# Designing a nanobody against a helix-turn-helix XRE regulator

Our target is a helix-turn-helix XRE transcriptional regulator from Caudoviricetes.

Target sequence: MRYESNGLNVRVRRMMQATGITQMDLAERAGMTQGGIGHIVTGRTKMVGAEVIFKLADALECDAKWLATGEE

Starting nanobody, numbered sequentially along the chain: QVQLQESGGGLVQAGGSLRLSCAASGSTDSISITGWYRQAPGKEREFVAAITHRGTINYADSVKGRFTISRDNAKNTVYLQMNSLKPEDTAVYYCAVTLNRRGVPQYWGQGTQVTVSS

Predicted complex (target, then binder):
């Protein structure tokens, strides 16, 4: 299942601020490249797969549904 | 519905140590991240350290190796051990909590002053 990335960049940045995790740390913990994280954080990535959402949510220790959609 | 009480601030000589405490009360089961932030006069509030519910710890580069965050779950208290203090560490230190694994800090303490004299 794929998700539009609208708002994902904002929610990822907010979790990074709350946790203090850097883009480099997030990339390492999510098993992604720094470039891939950069594209998500800036909003350049338009669509993400469910696997990416779960990797990010686990690395950020946040709720995956909220991260993906902004909804509870 | 979360109340935070900071303590442990004060005046200390450069090279000294202080331990800050952040005691949480109320609906604490929802706390997912507890963080320490600081604000020096004329500056923006900045991140210092955070500990997540899972126990993951992150520090600002400026304090790494000198500050240690820890948690006592039985007391609902998070600590910041500050060693090798420098005058540039002088600030009001705030603890803040993020609830339900979502977004920015939602509850803040009132802050405790840390002053490091040269």
């Amino acid at each position: 299942m794929r998700y539009e990335s609208n708002g994902l960049n904002v929610r990822v940045r907010r979790m990074m601020q709350a946790t203090g995790i850097t883009q480099m740390d997030l990339a390492e913990r999510a098993g992604m490249t720094q470039g891939g994280i950069g594209h998500i954080v800036t909003g350049r990535t338009k669509m993400v797969g469910a696997e990416v959402i779960f990797k990010l949510a686990d690395a950020l220790e946040c709720d995956a549904k909220w991260l993906a959609t902004g909804e509870e | 519905q979360v109340q935070l009480q900071e303590s442990g601030g004060g005046l200390v000589q450069a090279g000294g140590s202080l331990r800050l405490s952040c005691a949480a009360s109320g609906s604490t089961d929802s706390i997912s991240i507890t963080g320490w932030y600081r604000q020096a006069p004329g500056k923006e509030r900045e991140f210092v350290a955070a500990i997540t519910h899972r126990g993951t710890i992150n520090y600002a580069d400026s304090v790494k190796g000198r500050f240690t965050i820890s948690r006592d779950n039985a007391k609902n208290t998070v600590y910041l051990q500050m060693n090798s203090l420098k005058p540039e560490d002088t600030a009001v230190y705030y603890c803040a909590v993020t609830l339900n694994r979502r977004g920015v800090p939602q509850y803040w303490g009132q802050g405790t002053q840390v002053t490091v004299s040269s």

Every structure and binding change we discuss is a computer model's prediction, not an experimental observation.

## The CDR3 and CDR2 loops

We begin with R102Y+G103L, which ranks worse than the parent sequence. In the parent, binder R102 forms salt bridges with target D63 and E72 and lies against W66, while binder G103 only grazes the surface. Tyrosine removes a charge and leucine adds bulk, but the candidate has no reliable pose to tell us which matters.

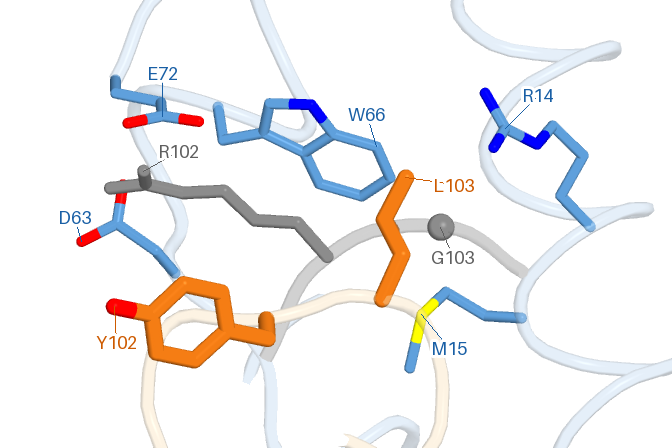
R102Y+G103L near target R14, M15, D63, W66 and E72, with old side chains in gray, new ones in orange and target residues in blue. In every panel, a dashed line is a polar contact in that particular model; some don't hold up in repeat predictions, and the text doesn't count them.

Next comes H53N+T56G+G103N, and computed binding goes down. Binder H53 hardly reaches target E61, but binder T56 hydrogen-bonds to it, which a glycine has no side chain to do. With three changes and an uncertain pose, we cannot single out a cause.

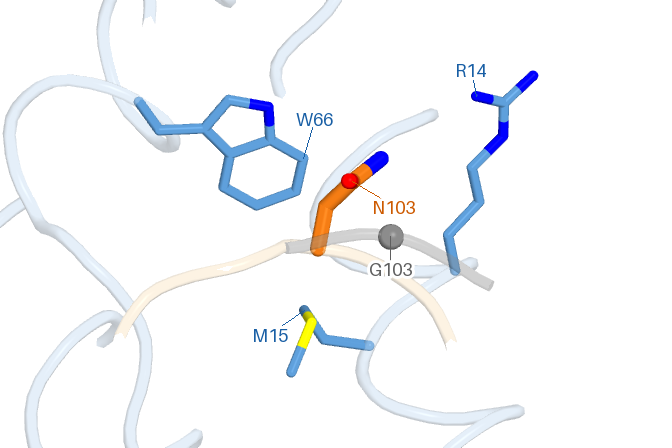
G103N beside target R14, M15 and W66.

What about G103A alone? It is predicted to be damaging. The glycine sits lightly over target R14, M15, A18 and W66, and one added methyl group leaves the model unsure of the pose. Perhaps space is tight, or the loop needs a backbone shape that comes easily only to glycine.

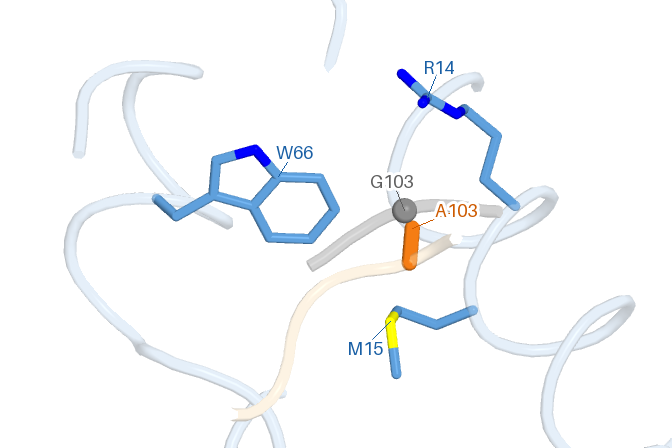
G103A with target R14, M15 and W66.

T56S is predicted to be tolerated, ranking about level with the parent. Serine keeps the hydrogen bond to target E61, so threonine's methyl group seems dispensable. A tie does not replace the parent, and T56 stays.

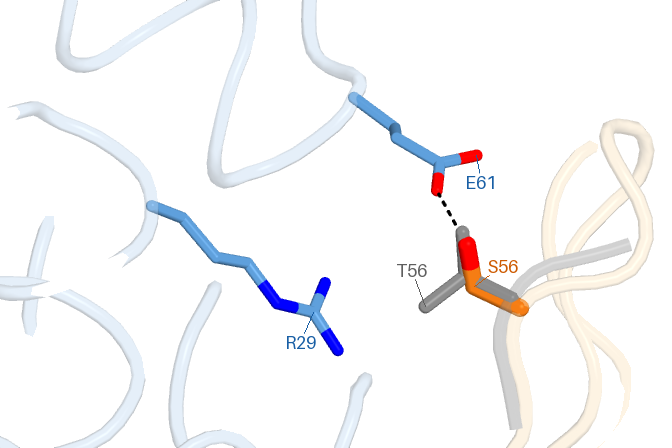
T56S near target R29 and E61.

R101L also ranks about the same. Leucine gives up arginine's packing on target E61 and its hydrogen bond to the C62 backbone, yet still rests on C62 and keeps the backbone-to-backbone bond with D63. The main chain and the nonpolar part of the side chain may do most of the work. We keep R101.

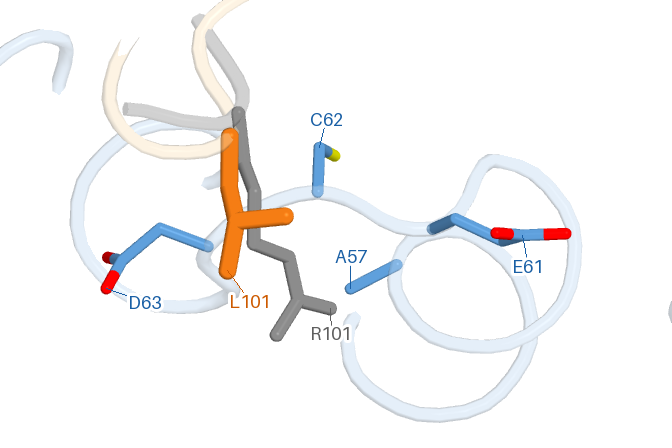
R101L among target A57, E61, C62 and D63.

## Around target T19, I21 and W66

With T52M, the candidate is predicted to bind far better. Threonine packs and hydrogen-bonds against target E61. Methionine loses that bond but reaches across T19, I21, L60 and E61, and covering this partly nonpolar patch with a long, flexible side chain plausibly explains the gain.

The surroundings adjust too. Framework residues Y37 and F47 now pack on target A18, with Y37 also bonding to its backbone, while binder I33, A50 and N58 lose some packing. This candidate becomes the parent sequence.

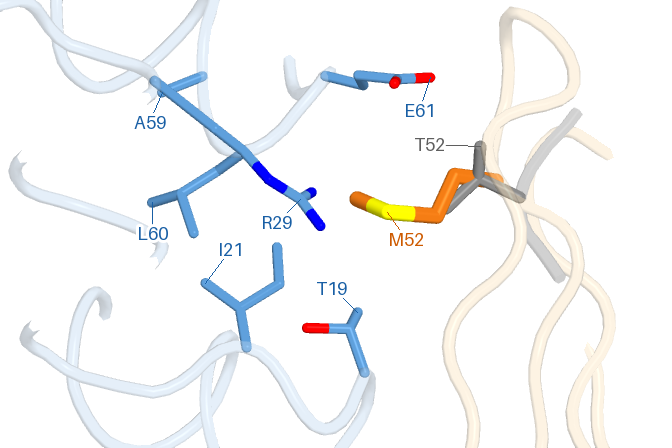
T52M with target T19, I21, R29, A59, L60 and E61.

On that background, G103H ranks far worse. Where glycine just brushes target M15 and W66, histidine brings a whole ring, and no dependable pose emerges. As with alanine, crowding or backbone strain is a reasonable guess.

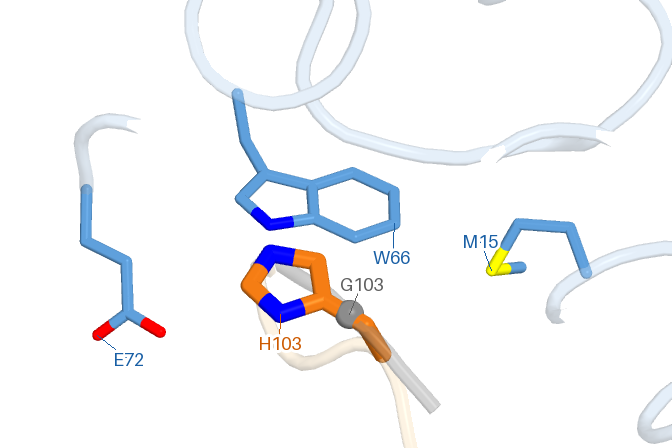
G103H near target M15, W66 and E72.

V104T+P105D is superior by the score. In the parent, binder V104 packs on target R14 and A18, and binder P105 on A18. Threonine is about the size of valine but carries a hydroxyl, and it both packs against and hydrogen-bonds to target W66. The aspartate finds no lasting partner.

Elsewhere, binder R101 gains a salt bridge with target D63, and binder N58 trades a bond to R29 for one to the G20 backbone, while a little packing on A18 and L60 is lost. The W66 bond is an attractive explanation, but neither change is tested alone, and we carry both forward.

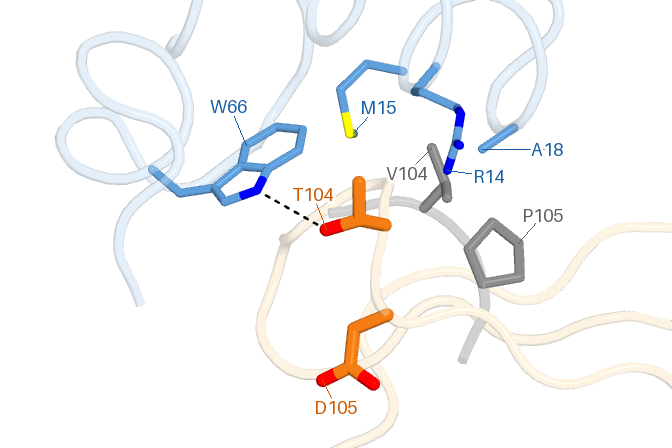
V104T+P105D alongside target R14, M15, A18 and W66.

## The target's G20 loop and the CDR2 face

Now take N58F: computed binding drops sharply. The binder's asparagine hydrogen-bonds to the backbone of target T19 and G20. Phenylalanine cannot, and lies on I21 and R29 instead, while binder M52 loses I21 and binder Y37 loses its packing on A18. The ring appears to sacrifice well-placed polar bonds while intruding on the methionine's patch.

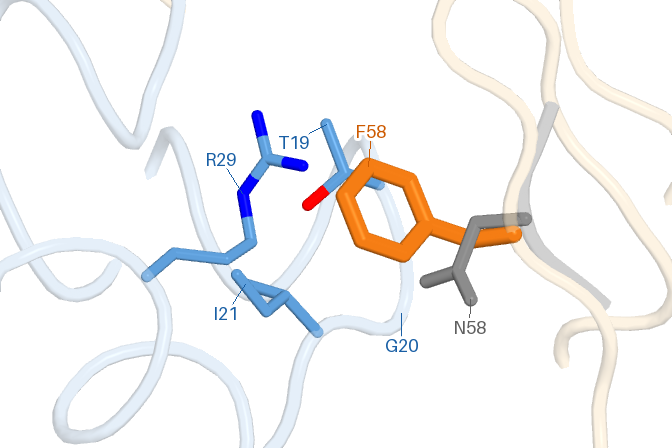
N58F next to target T19, G20, I21 and R29.

M52T+T98N+G103P is far inferior by the score. Threonine at binder position 52 regains its bond to target E61 but gives up T19 and I21. Position 98 scarcely meets A18 with either residue, and proline at 103 packs on M15 and W66. Undoing the methionine probably costs a good deal, though stiffening the loop at the glycine may also contribute.

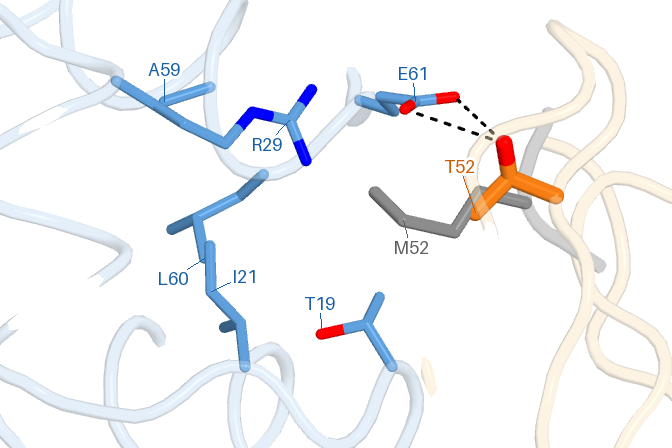
M52T with target T19, I21, R29, A59, L60 and E61.

## The surface around target D63, W66 and E72

The single change R102P is predicted to bind much worse. In this parent, the arginine lies along target W66 and E72, whereas proline keeps only E72. Binder R101 also loses its packing on C62, and binder H53 and R54 lose hydrogen bonds to E61 and D58. Proline is short and restricts the backbone, so it may both uncover the tryptophan and disturb how the binder sits.

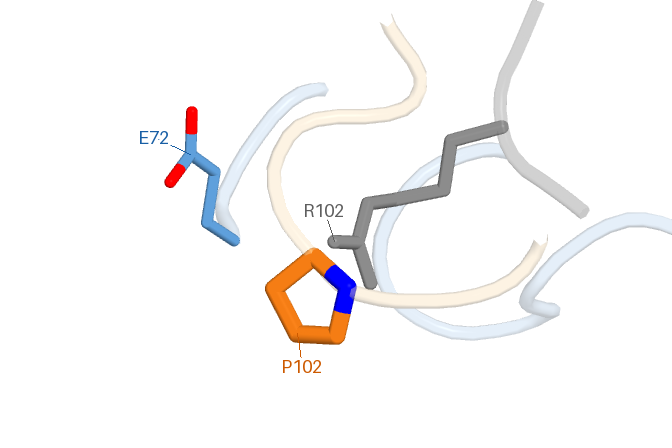
R102P near target E72, with the old binder laid onto the new pose.

For R101S+G103S+T104G, the ranking is far worse. Serine at binder position 101 holds no stable contact, losing the packing on target C62 and D63, the salt bridge and the backbone pairing. Serine at 103 does bond to the D63 backbone and touch W66, but glycine at 104 swaps threonine's hold on W66 for a backbone bond to R14. Binder R102 leaves W66 too, gaining a salt bridge with E72. The new bonds apparently cannot make up for the losses, though we cannot divide the cost among the changes.

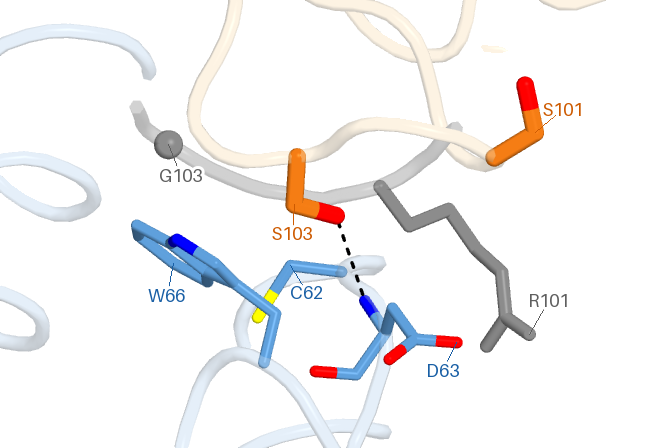
R101S+G103S with target C62, D63 and W66, the old binder overlaid on the new pose.

## Near target A18 and E61

T98N by itself leaves computed binding about unchanged. Both residues make only glancing contact with target A18, which fits a position at the margin of the interface. The parent keeps its threonine.

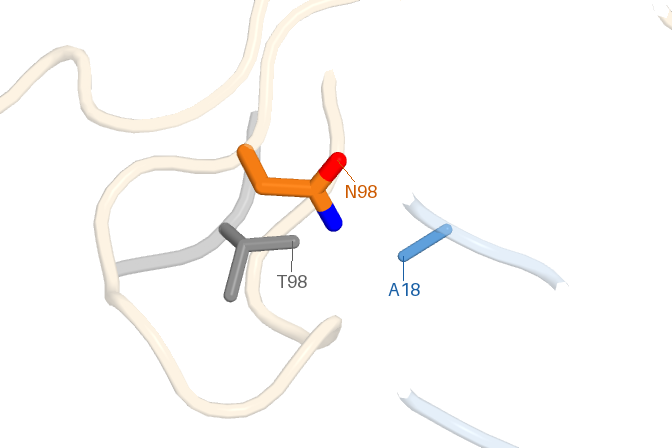
T98N beside target A18.

I33L+H53W+T98N is predicted to be advantageous. In the parent, binder I33 only skims target M15, A18 and T19, whereas leucine, branched farther from the backbone, packs on A18 and T19. Binder F47 regains A18 as well, although binder R101 loses its salt bridge with D63. Tryptophan at 53 keeps the same backbone bond to E61, and N98 remains marginal.

Since T98N alone is neutral, the gain probably comes from one or both of the other changes. The contacts point toward leucine without isolating it. All three enter the parent sequence.

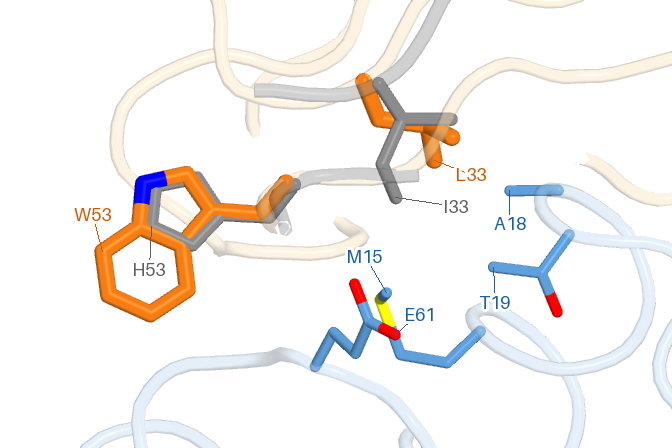
I33L+H53W with target M15, A18, T19 and E61.

## From target I21 across to W66

M52A+R101M+R102K is predicted to be very damaging. Binder M101 preserves the packing on target C62 and D63 and the backbone pairing, and binder K102 still covers W66 and E72. Alanine at 52, however, abandons T19 and I21 and hardly reaches E61. Nearby, binder W53 loses its bond to E61, and binder R54 its hydrogen bond and salt bridge to D58. Shortening residue 52 is the likeliest cause, although the changes come together.

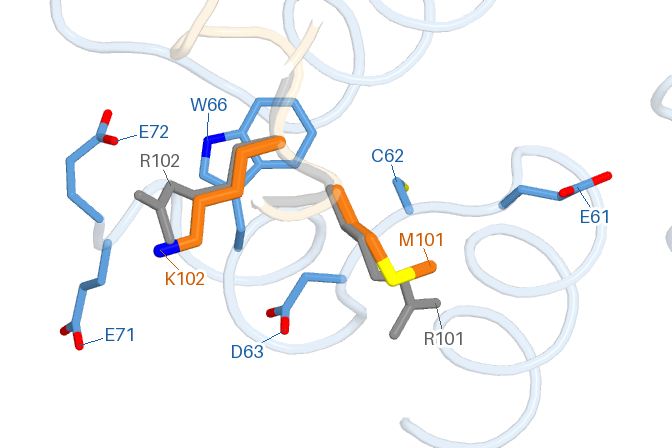
R101M+R102K among target E61, C62, D63, W66, E71 and E72.

G103F ranks worse. The ring packs on target R14, A18 and W66, much more than glycine does, but binder T104 loses its packing on R14 and W66 and its hydrogen bond to W66. Phenylalanine seems to gain contacts at its neighbour's expense, again suggesting that this loop accommodates a side chain at 103 poorly.

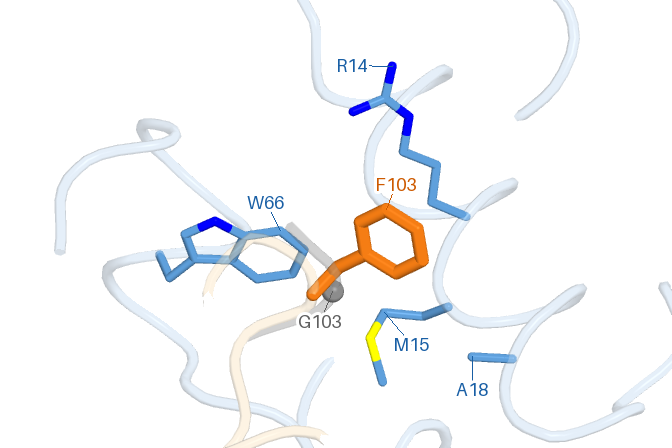
G103F with target R14, M15, A18 and W66.

## What this target wants

The best design overall carries I33L+T52M+H53W+T98N+V104T+P105D. It is predicted to bind far better than the starting nanobody, with a confidently modelled interface.

Final sequence: QVQLQESGGGLVQAGGSLRLSCAASGSTDSISLTGWYRQAPGKEREFVAAIMWRGTINYADSVKGRFTISRDNAKNTVYLQMNSLKPEDTAVYYCAVNLNRRGTDQYWGQGTQVTVSS

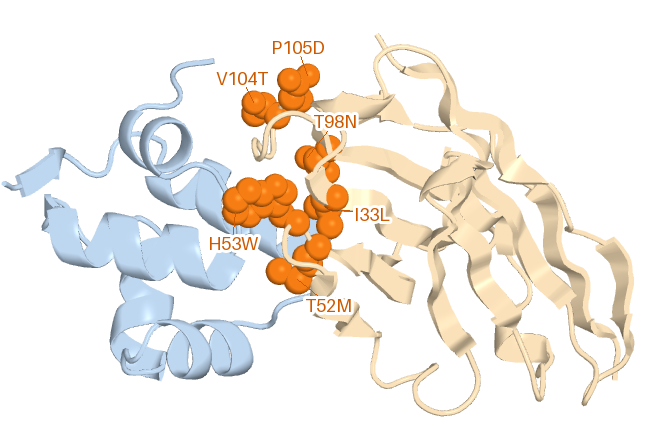
The final complex, with the target in pale blue, the binder in pale orange and side chains that differ from the start as orange spheres.

The predictions favor a long nonpolar side chain at binder position 52, spanning target T19, I21 and E61. That methionine gives the clearest gain from a single change. Beside it, binder L33, Y37 and F47 cover target A18 through G20.

Around this packing, the predictions favor well-matched polar groups: asparagine at binder 58 for the target's T19 and G20 backbone, and a small hydroxyl side chain at binder 56 for E61. Binder R54 pairs with target D58, though that position is never varied.

In CDR3, the favored pattern is a sizeable side chain at 101, not necessarily charged, with its backbone paired to target D63. Then come arginine at 102 lying along target W66 and E72, glycine at 103, and threonine at 104 bonding to W66, the last supported only together with D105.

The predictions argue against shortening binder residue 52, placing phenylalanine at 58 or proline at 102, and replacing G103. Every candidate that replaces this glycine ranks worse, even when the new side chain touches more of the target.